# Mutations in a minibinder against a YaeF/YiiX amidase

The target was a permuted papain-like amidase enzyme (YaeF/YiiX, C92 family) from Candidatus Methanofastidiosa.

Target sequence, possibly one domain of the protein: MEVTSSKERFVSLLQKGDILLSKNEKNPIESVICKAVPDARWPHCRLYIGFGKSVESTVGGVKVKDINEYLDTDNLMIIRPPEYIDKDKLVKDCMMYLGLNYSYLQFIRTGSLFLLKRLIKKDLRKYFKIDFDKNVVCCELIAYGLLKQGFGYDVTPNFCFPDQFEDDKRMEIIIKYVPPIYINTK

Starting binder sequence: SDEKYKRERKHFRKLMLGIEDEEDAEVAILLLIQMLRLLDEAIEKMEKNGEDPEDIEEVKEVRKEVQEIYEVHEAKYPDLVEAYLEELEAAQ

Here is the predicted structure of the unmutated complex.
Amino acid sequence: MEVTSSKERFVSLLQKGDILLSKNEKNPIESVICKAVPDARWPHCRLYIGFGKSVESTVGGVKVKDINEYLDTDNLMIIRPPEYIDKDKLVKDCMMYLGLNYSYLQFIRTGSLFLLKRLIKKDLRKYFKIDFDKNVVCCELIAYGLLKQGFGYDVTPNFCFPDQFEDDKRMEIIIKYVPPIYINTK
Amino acid sequence: SDEKYKRERKHFRKLMLGIEDEEDAEVAILLLIQMLRLLDEAIEKMEKNGEDPEDIEEVKEVRKEVQEIYEVHEAKYPDLVEAYLEELEAAQ
Repeated sequence: MEVTSSKERFVSLLQKGDILLSKNEKNPIESVICKAVPDARWPHCRLYIGFGKSVESTVGGVKVKDINEYLDTDNLMIIRPPEYIDKDKLVKDCMMYLGLNYSYLQFIRTGSLFLLKRLIKKDLRKYFKIDFDKNVVCCELIAYGLLKQGFGYDVTPNFCFPDQFEDDKRMEIIIKYVPPIYINTK
Repeated sequence: SDEKYKRERKHFRKLMLGIEDEEDAEVAILLLIQMLRLLDEAIEKMEKNGEDPEDIEEVKEVRKEVQEIYEVHEAKYPDLVEAYLEELEAAQ
């Protein structure tokens, strides 16, 4: 799998409907998760919607961001859903959630579930629910859009963990991006 | 395998107890409190459902381990813990 520090190379490979797995090592919550769980690779994810923009669910709600807002700070990986997934529909379905508020408490609960997934063999996620009309978490946004096309996982979209997209053999891993600022720090 | 989860728990304990940065400790406290609440909710639902006692015991074992780590951080940062618990109570 190719790894690059070139913004130009990374951007040239993006296609609408690509899932962007991300890790910002300067984010306090992501930092603790990555330190606490040895195989925790991706605490966050976004969907590329074309034209240099992505949609994500984060603190403050479901938002569109210009990818240049995080290319200097975030490790990224492009995960491409299979060709039978309608990419225009995926983007449309995820974009319908713009403006939904993502409470800070829900963000912490999602991170705590992520940690528990690594510690307990029994998958606990089925005992919890999120009201999609009021709140959506990062990977649940994308998982829900995929489920609308019959592309599901063993658990409900609630509390979907970003690492699942990388581990999913149905997905194509395109490229990993490491911001230049991390190359010199080893 | 069961050895994978034992290694993960050992690593988690070592890492969480080794957190010295105040900003990281504050986030760790928030995560630990929510882990305990989630574990309690899961145990309650599993017992109500009559699920496999071995599965319930695993969750209870992890709850005990998380509680022990939480108590170390609570002793170091009692004001942070108190403030967060008040926020959780108010959010109900």

Every structure and every effect on binding described here came from computation rather than experiment.

## 1. E58Y

In the first parent, the starting binder, E58 on helix 3 lay against target I120 and K121 and hydrogen-bonded to the K121 backbone. The E58Y mutant was predicted to perform on par with the parent. Tyrosine kept these contacts, suggesting that either side chain could do the job. The parent was retained.

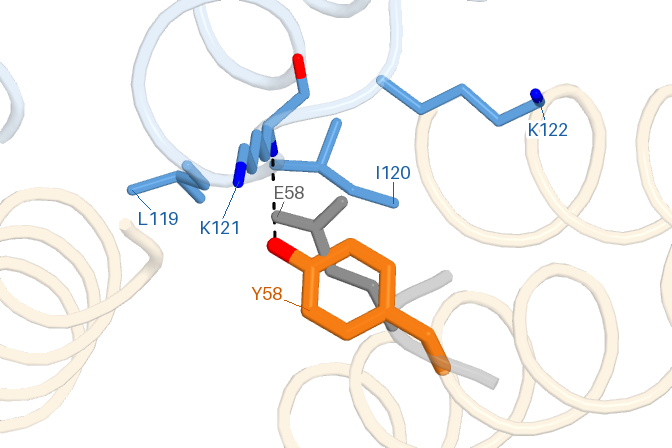
E58Y, with the old side chain in gray, the new one in orange, and target L119, I120, K121 and K122 in blue. Only one of the repeated predictions is pictured each time, with dashes for its possible hydrogen bonds; the discussion ignores those that don't recur across predictions.

## 2. E23A

E23, on binder helix 2, only grazed target P28. The modelled affinity of E23A seemed about the same as the parent's. Alanine made no lasting contact with the target, so the carboxylate had probably contributed little. The parent stayed.

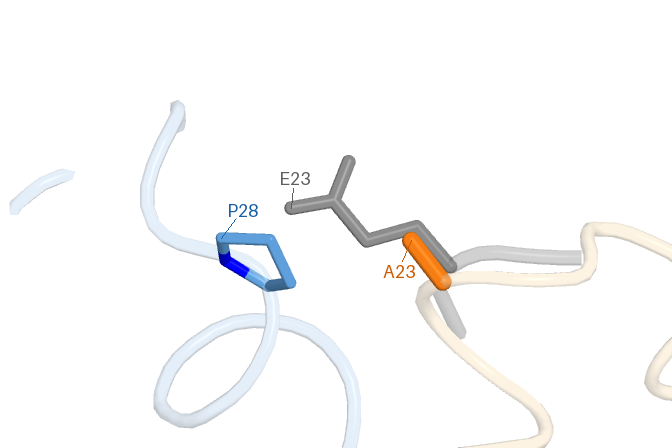
E23A beside target P28.

## 3. D24E

Binder D24, on helix 2, formed a salt bridge with target K35. The prediction was that D24E would leave binding essentially untouched. The longer glutamate kept the bridge, reached target P28, S31 and V32, and hydrogen-bonded to S31. These added contacts brought no clear benefit, and the parent was unchanged.

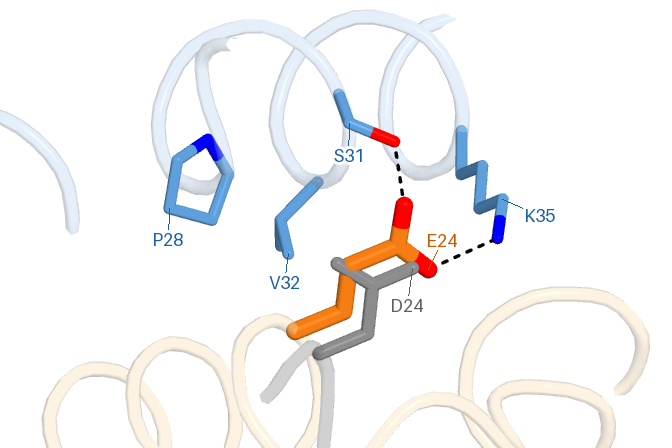
D24E with target P28, S31, V32 and K35.

## 4. D24K

D24K reversed the charge of the binder residue paired with target K35. Our model estimated that binding hardly changed. Lysine touched target V32 and put a positive charge near K35, while binder I19 also met V32. Either the salt bridge was worth little here or new contacts offset its loss. The mutation was not kept.

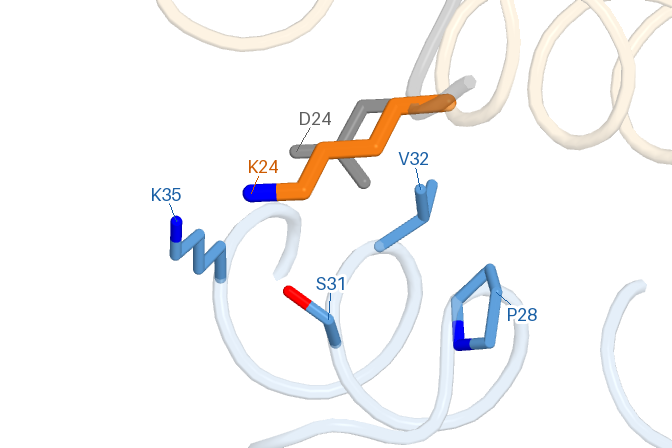
D24K with target P28, S31, V32 and K35.

## 5. R9M, D55E and Y84G

Binder R9 (helix 1) touched target L119 and hydrogen-bonded to its backbone, D55 (helix 3) paired with target K122, and Y84 (helix 4) brushed target L105 and I108. Together, R9M, D55E and Y84G looked binding-neutral in the prediction.

M9 still touched L119 without the hydrogen bond, E55 kept the salt bridge, and G84 made no steady contact. Binder E41 lost its bridge to target R109. Individual effects could have been small or could have cancelled, and none of the mutations was carried forward.

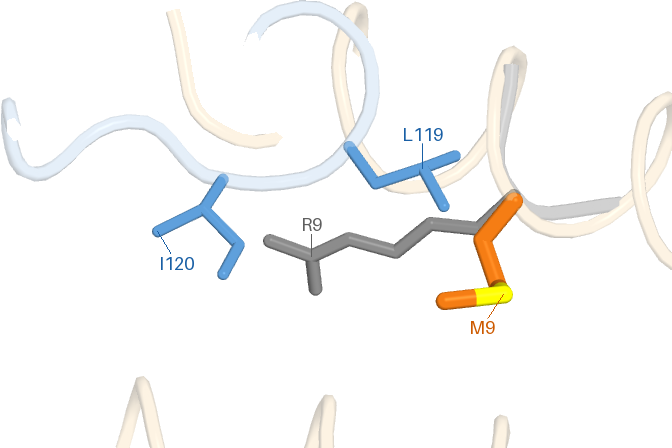
R9M near target L119 and I120.

## 6. L30Q

L30, on binder helix 2, rested against target Y104 and I108. The L30Q mutant was predicted to outperform the parent and took its place.

Glutamine stayed against Y104 and added a hydrogen bond to it. Binder L31 picked up the I108 contact, and binder D24 gained a hydrogen bond to target S31. Tyrosine offers a polar hydroxyl as well as a ring, so an amide plausibly suited this spot better than a purely hydrophobic side chain.

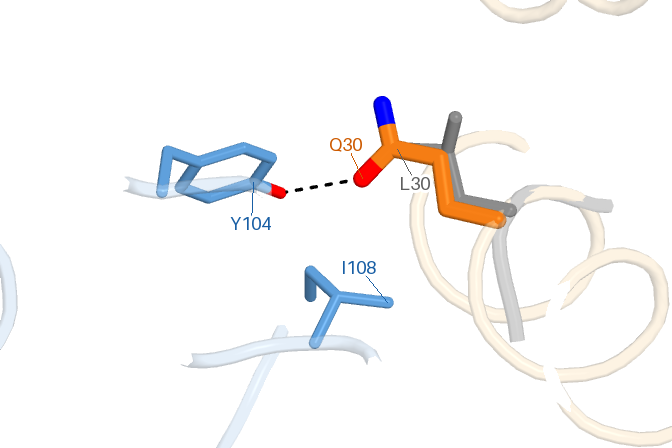
L30Q with target Y104 and I108.

## 7. D24E

In the parent carrying Q30, binder D24 touched target V32, hydrogen-bonded to S31 and paired with K35. This time the computed affinity of D24E appeared higher than the parent's, and the mutation was kept.

Glutamate preserved those interactions and added packing against target P28 and S31, probably through the reach of its extra methylene. It had made the same contacts in mutant 3 without benefit, so they do not explain the difference. A mutation's value can depend on its background.

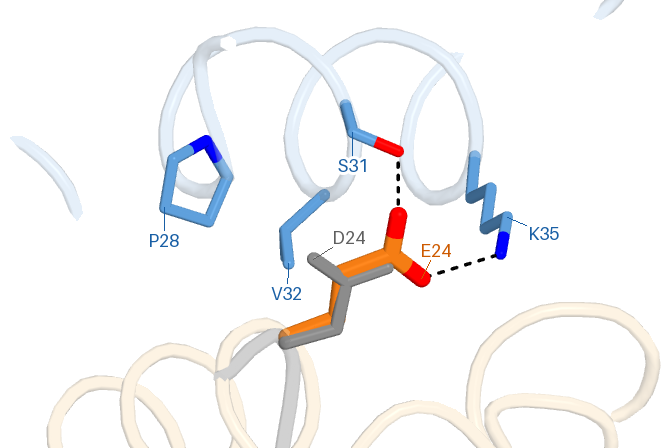
D24E among target P28, S31, V32 and K35.

## 8. F12L

F12, on binder helix 1, contacted target A36 and L119. According to the model, F12L would probably leave binding as it was. Leucine reached both residues, suggesting that this hydrophobic patch did not require an aromatic ring. The parent kept F12.

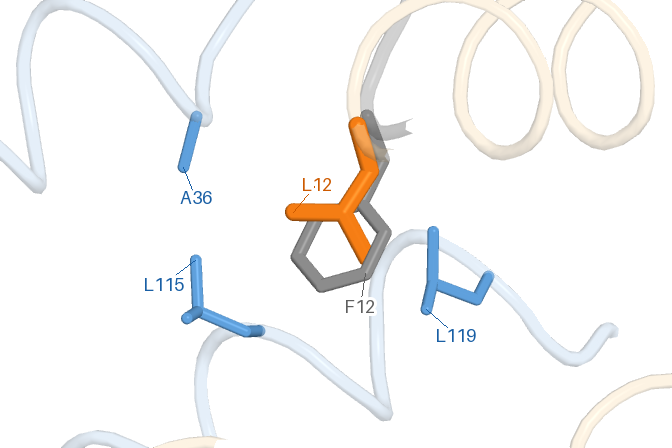
F12L with target A36, L115 and L119.

## 9. K4V

K4, early in binder helix 1, leaned on target F159. Our model estimated that K4V made no real difference to binding. The shorter valine had no persistent partner on the target, so the F159 contact was probably dispensable. K4 remained.

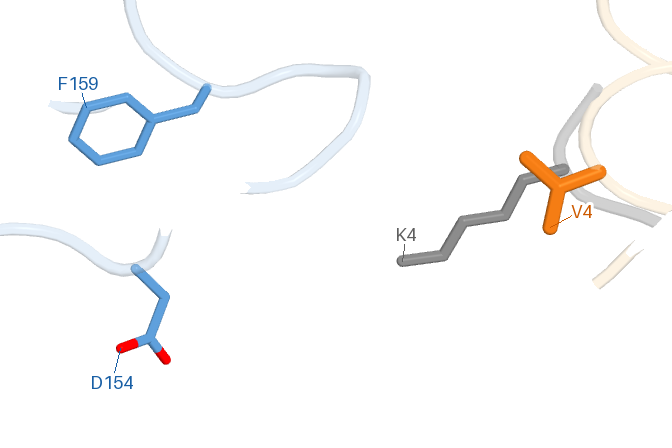
K4V with target D154 and F159.

## 10. L38I

L38, on binder helix 2, nestled among target R109, S112, L113, L116 and F128. In the computation, L38I seemed neutral for binding. Isoleucine met the same residues, so the site apparently tolerated different branching in a hydrophobic side chain of equal size. The parent kept leucine.

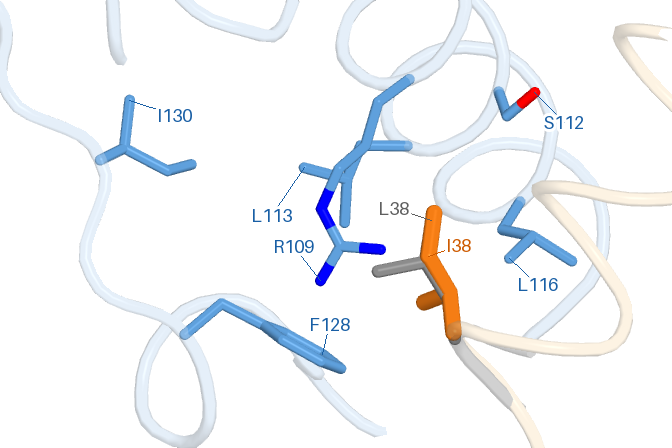
L38I with target R109, S112, L113, L116, F128 and I130.

## 11. D2T, E23A and E58Y

Binder D2 (helix 1) formed a salt bridge with target K121, E23 touched target P28, and E58 lay along target I120 and K121. The mutant combining D2T, E23A and E58Y was predicted to perform better than the parent, and all three mutations were carried forward.

T2 scarcely reached K121, A23 still met P28, and Y58 kept the glutamate's contacts, including the hydrogen bond to the K121 backbone. The contacts offered no clear reason for the gain. E23A and E58Y had each been neutral in an earlier parent, and D2T was never tried alone, so no single mutation could be credited.

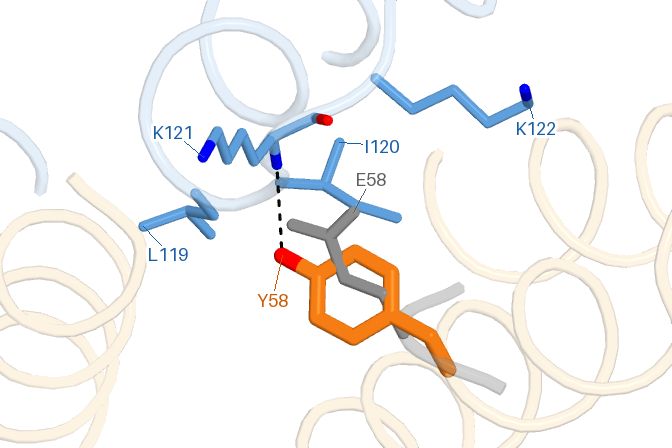
E58Y with target L119, I120, K121 and K122.

## 12. D55E

Binder D55, on helix 3, made a salt bridge with target K122. The predicted affinity of D55E appeared to match the parent's. Glutamate kept the bridge, perhaps because a flexible lysine can accommodate either acid. D55 stayed.

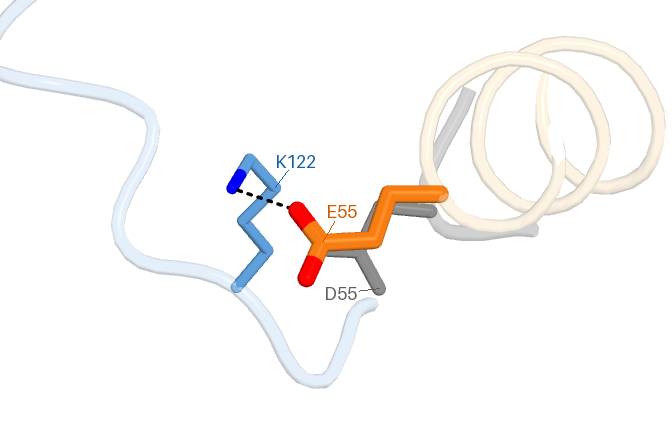
D55E beside target K122.

## 13. E51M

E51, in the loop between binder helices 2 and 3, touched and hydrogen-bonded to target Y127. With E51M, binding was expected to be largely unaffected. Methionine lost the hydrogen bond but stayed against Y127, and contacts shifted elsewhere. Packing may have been enough at this position. The mutation was not adopted.

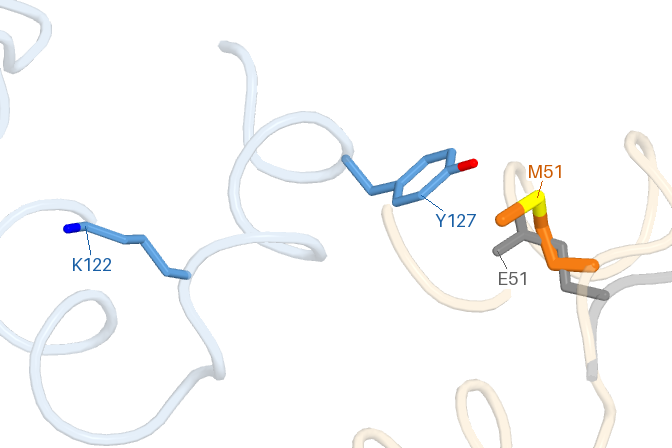
E51M with target K122 and Y127.

## 14. L15A

L15, on binder helix 1, sat against target K35. Our model estimated that L15A boosted binding, and this mutant became the parent.

Alanine still touched K35. Binder H11 gained a hydrogen bond to the K35 backbone, while binder E8 and I19 gained packing against target R118 and V32, respectively. Removing bulk may have let helix 1 and the following loop settle more snugly onto the target.

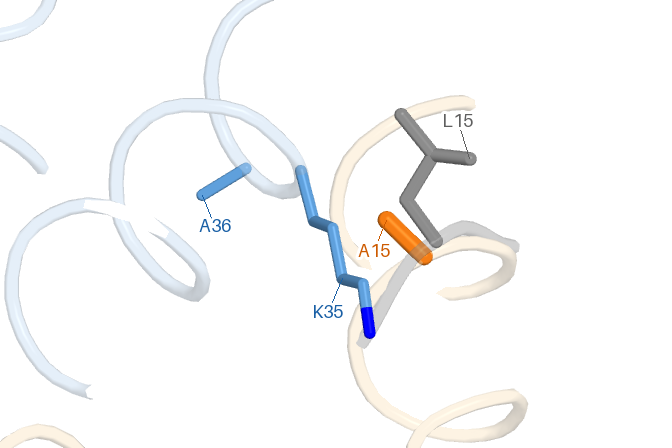
L15A with target K35 and A36.

## 15. Y5D

Y5, on binder helix 1, spread across target R118, L119, I120 and K121. As modelled, Y5D seemed to neither help nor hurt binding. Aspartate retained only the K121 contact. A negative charge near this basic stretch, or small shifts elsewhere, may have compensated for the lost ring. The parent kept Y5.

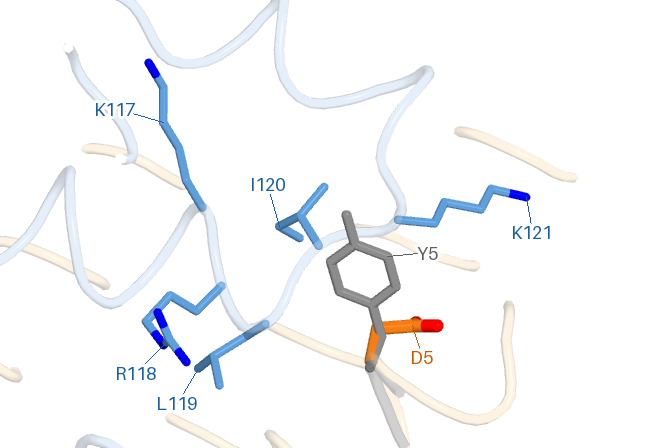
Y5D with target K117, R118, L119, I120 and K121.

## 16. Y5W, E24D and V27F

Binder Y5 covered target R118 through K121, E24 engaged target P28, S31, V32 and K35, and V27 (helix 2) fitted against target P28, I29 and V32. The mutant with Y5W, E24D and V27F was predicted to perform worse than the parent and was dropped.

W5 lost R118. D24 kept its polar interactions but lost packing against P28 and S31. F27 left P28 and reached target I33 and I108, while binder L31 lost I108. Undoing D24E and crowding position 27 were both plausible causes, but this mutant could not separate the three mutations.

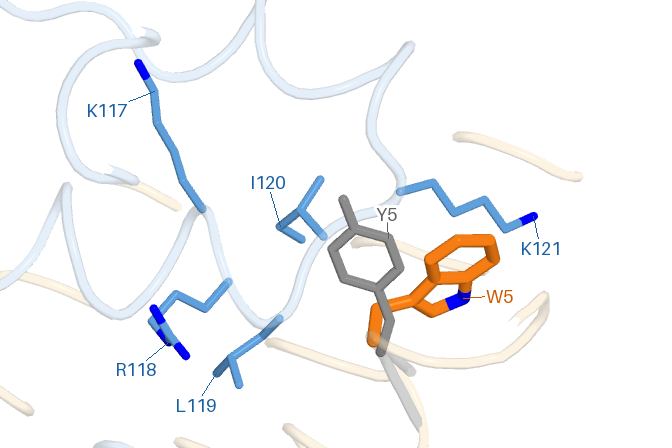
Y5W with target K117, R118, L119, I120 and K121.

## 17. A15I

Binder A15 touched target K35. The computed affinity of A15I seemed lower than the parent's, so alanine stayed. Isoleucine still met K35, but binder E8, I19 and E24 lost packing against target R118, V32 and S31, respectively. With both leucine and isoleucine ranking below alanine, bulk here probably held neighbouring residues away from the target.

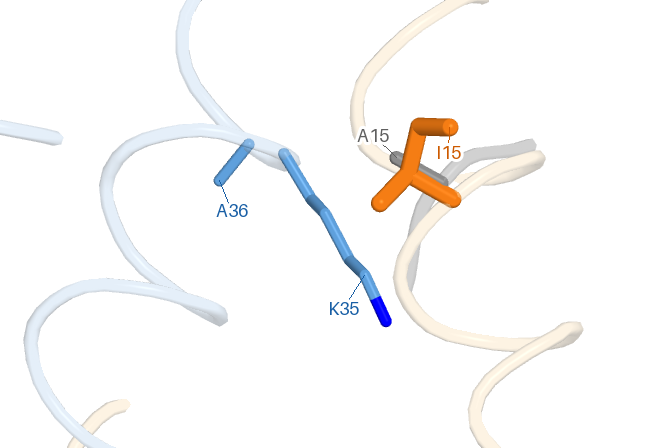
A15I with target K35 and A36.

## The final design and what the predictions favor

The best design was mutant 14, carrying D2T, L15A, E23A, D24E, L30Q and E58Y. It ranked far above the start in predicted binding, and its interface was modelled with confidence.

Final sequence: STEKYKRERKHFRKAMLGIEDEAEAEVAIQLLIQMLRLLDEAIEKMEKNGEDPEDIEYVKEVRKEVQEIYEVHEAKYPDLVEAYLEELEAAQ

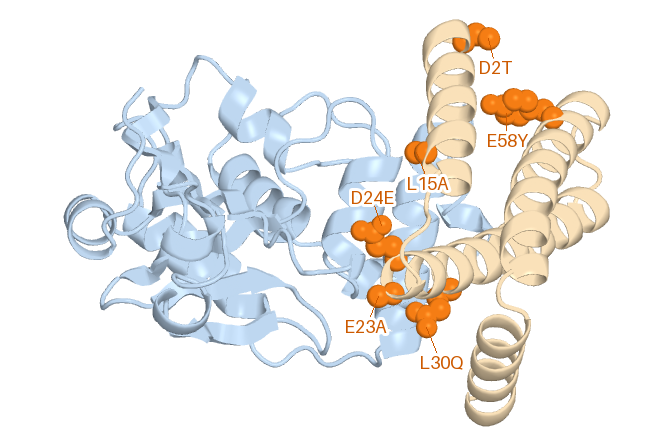
The final complex, with the target in pale blue, the binder in pale orange, and side chains that differ from the start as orange spheres.

Binder helix 2 carried much of the interface. V27 met target P28, I29 and V32, while L31, M35, L38, L39 and A42 covered a largely hydrophobic surface including target I108, L115, L116 and F128. Binder helices 1 and 3 engaged target R118 through K122, and helix 4 touched target L105. Binder E8, E41, E51 and D55 paired with basic target residues. Many of these positions were never varied, so their roles rest on the modelled structure alone.

The predictions favor a small side chain at binder position 15, a glutamine at 30 that can hydrogen-bond to target Y104 and, alongside that glutamine, a glutamate at 24 that spans target P28, S31, V32 and K35. They favor T2, A23 and Y58 as a set, and they tolerate similar hydrophobic residues at 12 and 38 and either acid at 55. They argue against bulky aliphatic residues at 15 and against combining W5, D24 and F27.